Side-chain requirements of a nanobody designed against a methionyl-tRNA formyltransferase-like protein

A helical histidine, met by a cluster of the binder's aromatic rings, was the most distinctive residue of the site. It belonged to the target, a methionyl-tRNA formyltransferase-like protein from Pseudomonadota, and the binder was a nanobody (VHH). All structures and effects reported here were predicted by a structural model and, however plausible, have not been verified by experiment.

The target sequence was: MDQFDETLRKATANLKENYFQLPIAGSEKVTYRERVYCYELYHQMRVHWPKESMYSLCGEIDKGGHPLVRGNGLDNLKPDFLVHVPGTMDENYLVMEVKPGNCSSKGIAKDIETLNAFVQHANYQRAILLIYGTTLDNLSKRVQNELQRANGEVEIWTHNTCLFSASREG

The starting nanobody sequence was: EVQLVESGGGLVQAGGSLRLSCAASGSILNALFIGWYRQAPGKQRVVVASIISDSILYYSNSVKGRFTISRDNAKNTVYLQMNSLKPEDTAVYYCWLYRVGRGDYWGQGTQVTVSS

Backbone model:
């Protein structure tokens, strides 16, 4: 069992229901809050991070720090998670993007392109797209088609509900 | 469309320093990656240093501690400060930029020759 895979399974198993969706004040609707899921996932991964690991986990914490970002077109240039040894291209282990279960095919395609670019141009060994709050079969056909186009260079993981851990598809 | 133009290459003795510049014809703010590759004679083009997602700095092991990448967003310019140069640093150095949805943009290259 890969140490990262074990850590991801443990971390996702500890994500409570309120981190998948948040109630909207004055409404019975709930909504996916990707940032809330990712913050708790980062916390749980840090809690379960192997003490002997040479790799650092970098989360989404710096995403909004550049003052020249002019709204949504420049948001999210950083992937949600990186696992690497800072300052070298030779120790880049993993890049991961996270999407909620109501993701669009365009958002998926953008994330897959970003993940492939990290593998291809930044020497990352692994790329993961983690989709939470759904199963693979419950995604729209358009999203399923985008995931199929990832063609094995991007690992697809799903995290259905808080009762389960994330698991790798296919 | 972005055009990239390198400058600052040349001949230098081992132990010396050079500073490469890359001027971009348009904004570099939307680049997922921006940085420098090099190609030694008979070798493949390989990454030297890059700025990832506007803030994460990466260096190949062969240049770590000797080279420093930086950028000036107002001037749409990226720099490579090369110190403690060695003969094995001899290569054509290419400025490179990657934009999601657009792909790679490459400069024409600038020659760096390090004599022993």
């Amino acid at each position: 069992m890969d140490q990262f895979d074990e850590t991801l399974r443990k971390a996702t198993a500890n994500l409570k229901e309120n981190y998948f969706q948040l109630p909207i004040a004055g409404s019975e609707k709930v909504t996916y809050r990707e940032r809330v899921y990712c913050y708790e996932l980062y916390h749980q991964m840090r809690v379960h991070w192997p003490k002997e690991s040479m790799y650092s986990l970098c989360g989404e914490i710096d995403k909004g720090g550049h003052p020249l970002v002019r709204g949504n077109g420049l948001d999210n240039l950083k992937p949600d998670f990186l696992v690497h040894v800072p300052g070298t291209m030779d120790e880049n282990y993993l890049v991961m993007e996270v999407k909620p279960g109501n993701c669009s095919s365009k958002g998926i395609a953008k994330d897959i392109e970003t993940l492939n670019a990290f593998v291809q141009h930044a020497n990352y060994q692994r790329a993961i797209l983690l989709i939470y709050g759904t199963t693979l079969d419950n995604l729209s056909k358009r999203v399923q088609n985008e995931l199929q186009r990832a063609n094995g260079e991007v690992e697809i993981w799903t995290h259905n509900t808080c009762l389960f851990s994330a698991s790798r598809e296919g | 469309e972005v055009q990239l133009v390198e400058s600052g290459g040349g001949l230098v003795q081992a132990g010396g320093s050079l500073r490469l510049s890359c001027a971009a014809s348009g904004s570099i703010l939307n680049a997922l990656f921006i940085g420098w590759y090099r190609q030694a004679p008979g070798k493949q083009r390989v990454v030297v240093a890059s700025i990832i997602s506007d803030s994460i700095l990466y260096y190949s092991n062969s240049v770590k501690g000797r080279f420093t990448i930086s950028r000036d967003n107002a001037k749409n310019t990226v720099y490579l400060q090369m110190n403690s140069l060695k003969p094995e640093d001899t290569a054509v150095y290419y400025c490179w930029l990657y934009r999601v949805g657009r792909g790679d943009y490459w400069g024409q290259g600038t020659q760096v020759t390090v004599s022993s």

Residues were numbered sequentially along each chain, without an antibody numbering scheme. In the starting design, CDR1 and CDR3 covered a target helix bearing E113, T114, A117, F118 and the histidine, H121. CDR2 and nearby framework residues reached target L77 and K78 and the loop around M89. Each trial was made from, and compared with, the best design so far, termed the current lead.

Trial 1 combined F33→I in CDR1 with D104→S in CDR3. Binder F33 had rested against target A117, F118, H121 and A122, whereas D104 had only grazed H121. The predicted effect was negative, and the variant could not be placed reliably on the target. A smaller, branched isoleucine probably could not cover the helix as the flat ring had, although the two substitutions were not separated.

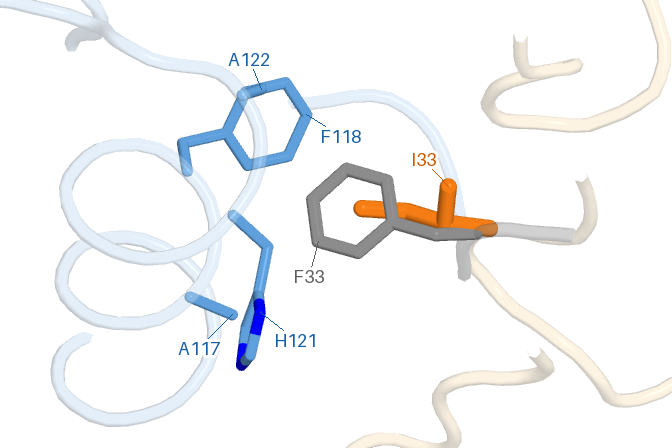
F33→I overlaid on the earlier design's pose, with the old side chain in gray, the new one in orange and target A117, F118, H121 and A122 in blue. Dashes in these pictures mark polar contacts in a single prediction; the description keeps to bonds found in a majority of the models.

Trial 2 made the CDR3 substitution G101→D, at a glycine whose backbone had formed a hydrogen bond with target E113. The change was expected to hurt. No dependable model of the complex emerged. Aspartate would have brought a negative charge close to the glutamate, and any side chain might have restricted a loop conformation available to glycine.

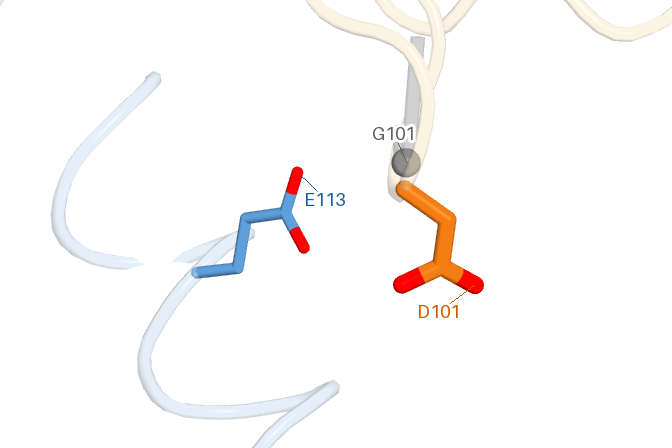
Binder G101→D beside target E113.

In trial 3, Y59→E altered a CDR2 residue whose main chain had been hydrogen-bonded to that of target M89. The predicted effect was about neutral, and the starting design remained the current lead. E59 kept only a marginal contact with M89, and the contacts did not explain why losing the hydrogen bond made so little difference.

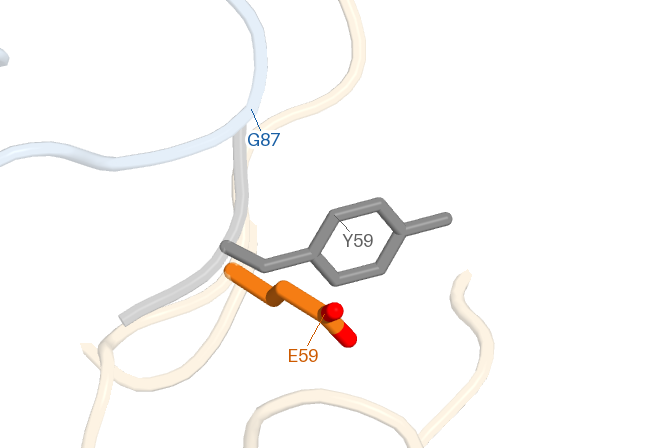
Binder Y59→E with target G87.

Trial 4 introduced S53→W in CDR2. The serine had made a hydrogen bond to the backbone of target L77 and lain against K78. This substitution was expected to hurt, and it left the binder's position uncertain. Tryptophan removed the hydroxyl and was plausibly too bulky for a position so near the target's main chain.

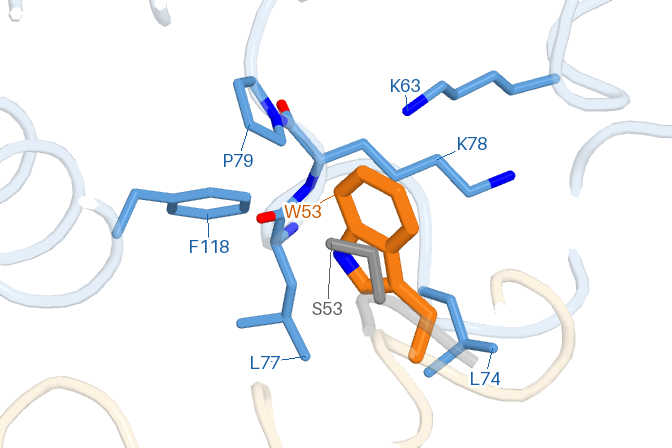
Binder S53→W among target L74, L77, K78, P79 and F118.

Trial 5 paired I56→L in CDR2 with G101→A in CDR3. I56 had lightly brushed target L82, and G101 had supplied the backbone hydrogen bond to target E113. Together they had a negative predicted effect, with no trustworthy arrangement to inspect. Because alanine is uncharged, the result was compatible with a need for glycine's small size or flexibility, but the leucine could also have contributed.

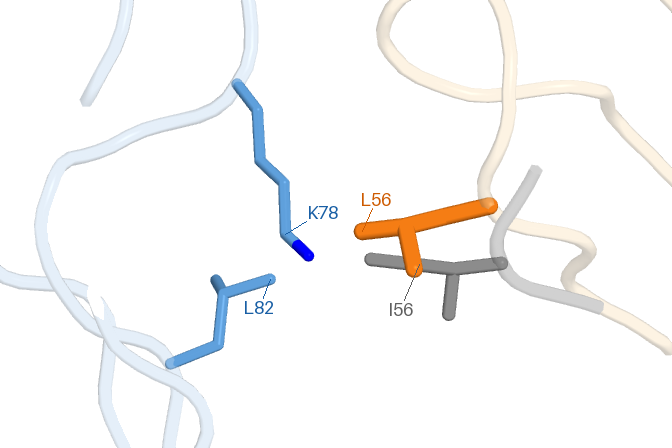
Binder I56→L near target K78 and L82.

Adjacent CDR2 residues changed in trial 6, through S53→M and D54→E. S53 had engaged target L77 and K78, while D54 had been only just in reach of K78. The pair was expected to hurt, and new contacts could not be assigned with confidence. As D54→E preserved the charge at a peripheral position, replacing the small hydrogen-bonding serine with a long nonpolar chain seemed the likelier cause.

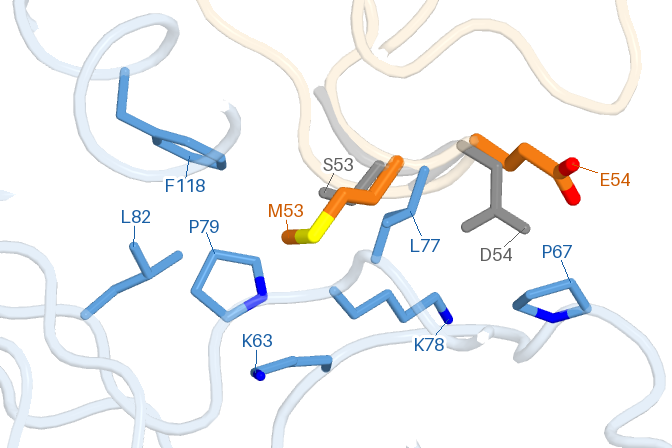
Binder S53→M and D54→E with target L77, K78, P79, L82 and F118.

Trial 7 brought N30→Q and L32→R into CDR1. N30 had scarcely met target L77, but L32 had sat against T114 and F118 on the helix. The predicted effect was negative. The complex had no well-defined geometry, so the cause could only be inferred: a long, charged arginine was probably a poor substitute for leucine against the phenyl ring of F118. A contribution from the glutamine could not be excluded.

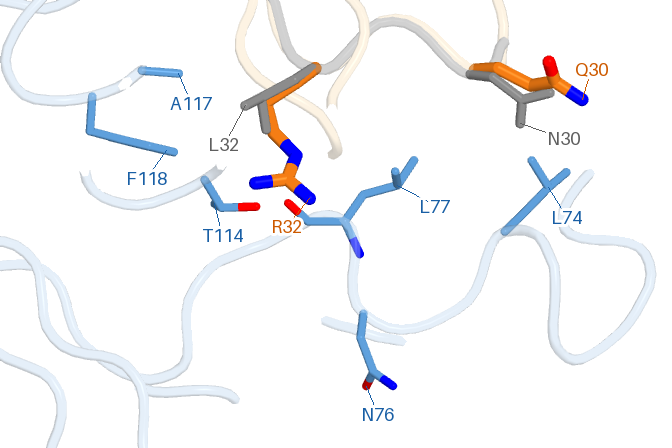
Binder L32→R and N30→Q superimposed on the earlier design's pose, with target L77, T114, A117 and F118.

Trial 8 tested F33→Y alone, adding a hydroxyl to the ring that had contacted target A117, F118, H121 and A122. The addition was expected to hurt, and no reliable placement was found. The hydroxyl may have lacked either room or a polar partner. Taken with trial 1, this suggested that the site suited both the shape and the nonpolar character of phenylalanine.

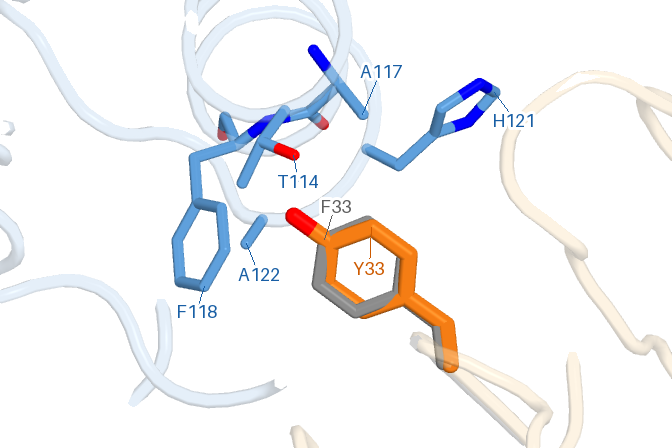
Binder F33→Y laid onto the earlier design's pose, beside target T114, A117, F118, H121 and A122.

In trial 9, G101→R put a positive side chain on the residue whose backbone had bonded to target E113. Its predicted effect was negative, and the model did not settle on a credible complex. Since acidic and basic replacements had both fared poorly, charge repulsion could not be the whole explanation. A loop that needed glycine's compactness or backbone freedom fitted the aspartate, alanine and arginine variants alike.

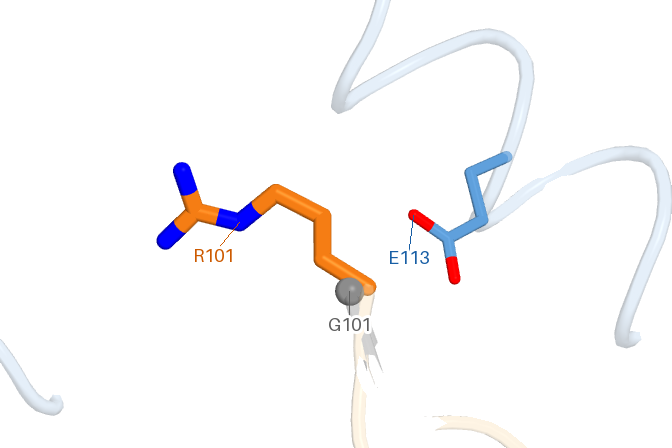
Binder G101→R overlaid on the earlier design's pose, with target E113.

Trial 10 made S53→G, removing the side chain from the residue that had bonded to target L77 and touched K78. The removal was expected to hurt. The resulting interface was too uncertain to describe, but crowding could not account for a result obtained with glycine. Tryptophan, methionine and glycine all lacked the serine hydroxyl, which pointed to its hydrogen bond as the common loss.

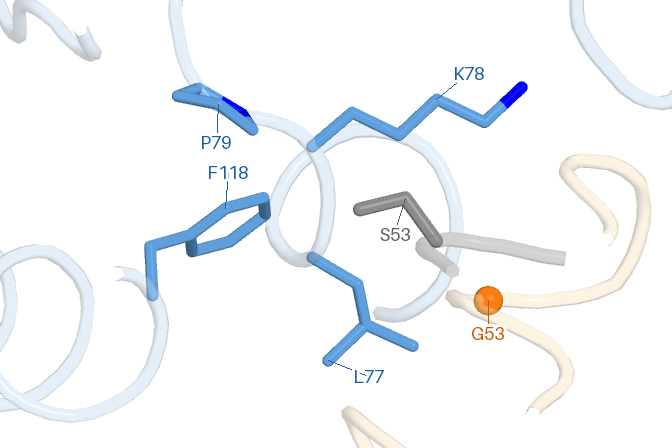
Binder S53→G with target L77, K78, P79 and F118.

Trial 11 introduced Y58→M in CDR2. The tyrosine had formed hydrogen bonds with target H84 and Y124 and leaned on T88, M89 and N92. The predicted effect was large and positive, and the variant became the current lead. M58 gave up those hydrogen bonds and nestled against target H84, G87, T88 and M89. Elsewhere, binder I56 came to rest on target K78, binder Y59 gained a main-chain hydrogen bond with the backbone of target G87, and the backbone of binder N61 bonded to target D90. The slimmer, flexible methionine probably let this stretch of the nanobody fit the target loop more closely than the rigid ring had allowed.

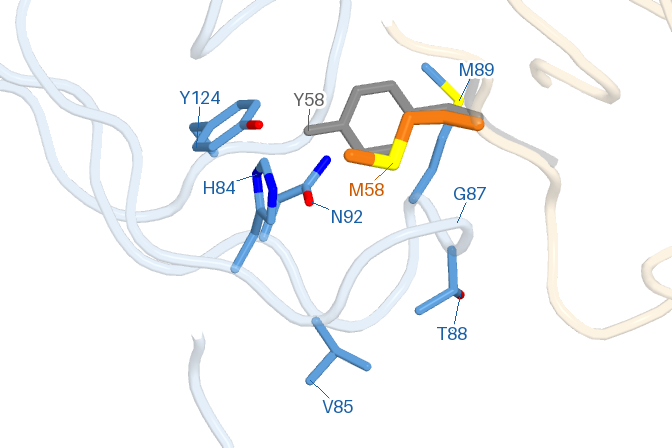
Binder Y58→M among target H84, G87, T88, M89, N92 and Y124.

With M58 carried forward, trial 12 combined Y59→E with Y98→H in CDR3. Y59 had made backbone hydrogen bonds to target G87, T88 and M89, while Y98 had bonded to target E113 and lain across A117 and H121. The combination was expected to hurt substantially. E59 retained only a faint contact with M89, and binder K64 lost its contact with G87. H98 still bonded to E113 and touched A117, but no longer lay against H121. Both the loop and the helix appeared less well engaged, so neither substitution could be blamed alone.

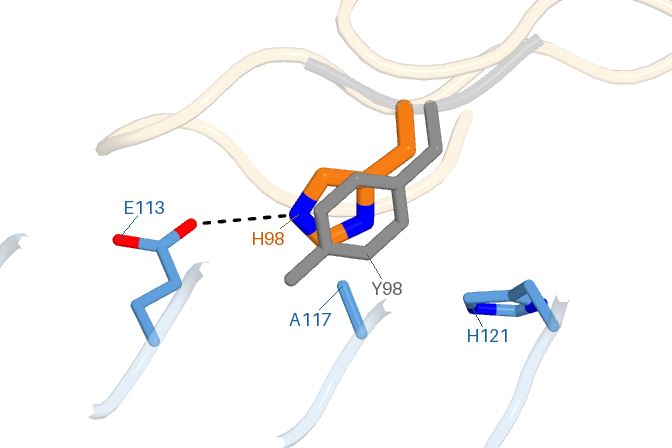
Binder Y98→H beside target E113, A117 and H121.

Trial 13 joined N30→K in CDR1 to I52→M in CDR2. N30 had skimmed target G73 and L77, and I52 had pressed against target F118. A negative effect was predicted. K30 remained at the fringe of L77 and M52 still contacted F118, so the contacts offered no clear explanation. Methionine may have fitted the ring less snugly than isoleucine, or lysine may have been unfavorable at the edge of the site.

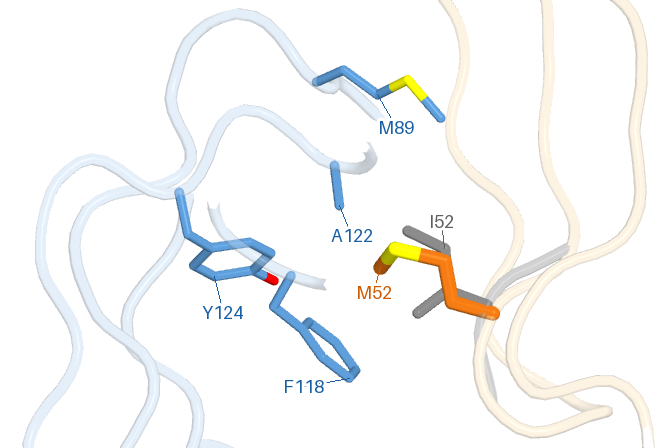
Binder I52→M with target M89, F118, A122 and Y124.

Trial 14 combined L57→F in CDR2 with D104→N in CDR3. The old residues had made only glancing contacts, L57 with target G87 and D104 with target H121. These substitutions were expected to help, and both joined M58 in the current lead. F57 remained marginal to G87, whereas N104 formed a hydrogen bond with H121. The neutral amide, able to donate as well as accept a hydrogen bond, may have been a better partner for the histidine, although its effect was not isolated from that of F57.

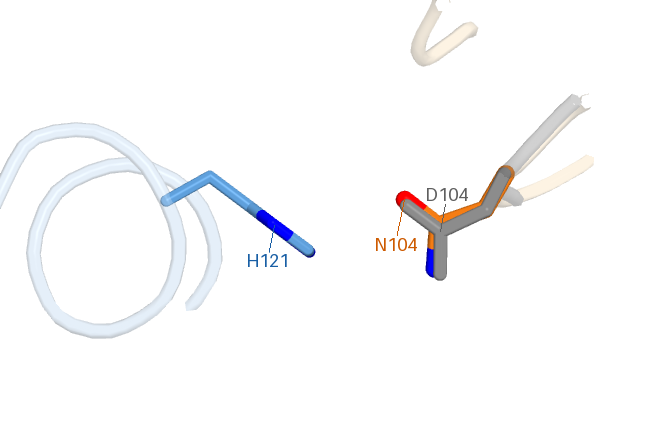
Binder D104→N next to target H121.

Trial 15 applied Y59→E alone to this new lead, in which Y59 had paired its backbone with those of target G87 and M89. Here the predicted effect was negative, and tyrosine was retained. E59 preserved the pairing and binder S50 gained a contact with M89, but binder N104 lost its hydrogen bond to target H121. A small shift of the whole nanobody might have caused that distant loss. Given the neutral result of trial 3, the cost of glutamate appeared to depend on the surrounding design.

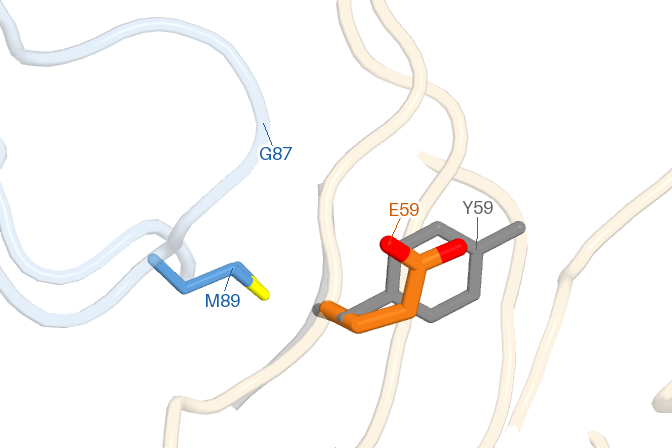
Binder Y59→E with target G87 and M89.

Trial 16 made Y98→H and V100→L in CDR3. Y98 had engaged target E113, A117 and H121, and V100 had rested on target K110 and E113. The predicted effect was strongly negative, and the variant had no convincing position on the target. Histidine at position 98 was shared with trial 12, which suggested that the larger tyrosine ring mattered on the helix. It was never tested alone, however, and the extra bulk of leucine might also have disturbed CDR3.

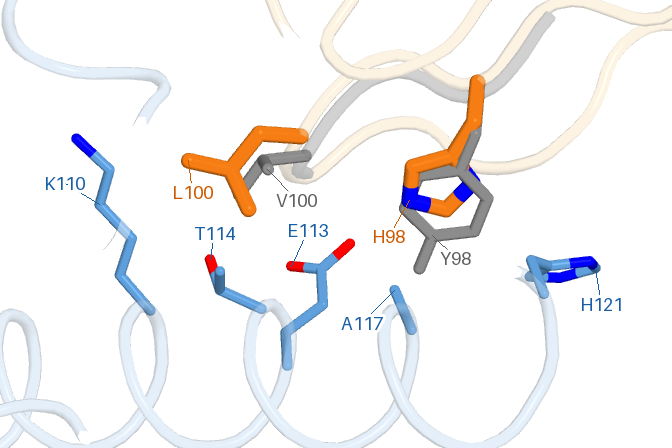
Binder V100→L and Y98→H superimposed on the earlier design's pose, with target K110, E113, T114, A117 and H121.

The best design overall was that of trial 14, carrying Y58→M, L57→F and D104→N. Relative to the start, their combined predicted effect was strongly positive, although confidence in the modelled interface was only moderate.

Its sequence was: EVQLVESGGGLVQAGGSLRLSCAASGSILNALFIGWYRQAPGKQRVVVASIISDSIFMYSNSVKGRFTISRDNAKNTVYLQMNSLKPEDTAVYYCWLYRVGRGNYWGQGTQVTVSS

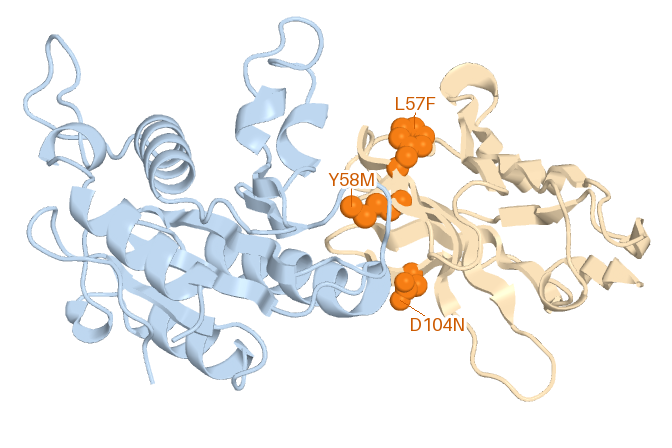
The whole final complex, with the target in pale blue, the binder in pale orange and the side chains that differ from the start as orange spheres.

On the target helix, the predictions favored nonpolar and aromatic side chains: binder L32 and I52 against target F118, phenylalanine at binder position 33, and binder W96 and Y98 against target H121. In the best design, binder Y37 and N104 also offered that histidine hydrogen bonds. Target E113 was met by binder Y98, V100 and the backbone of G101, where glycine was preferred to either charge. Beside target L77, the preference was for a small hydrogen-bonding serine at binder position 53.

Along the target loop from G87 to D90, the predictions favored a close main-chain fit, with flexible methionine in place of tyrosine at binder position 58 and backbone hydrogen bonds from binder Y59 and N61. They argued against adding a hydroxyl to binder F33, removing the one on S53, giving G101 a side chain or putting glutamate at position 59 of the improved interface. On the weaker evidence of paired substitutions, they also disfavored arginine at binder position 32, isoleucine at 33, methionine at 52 and histidine at 98.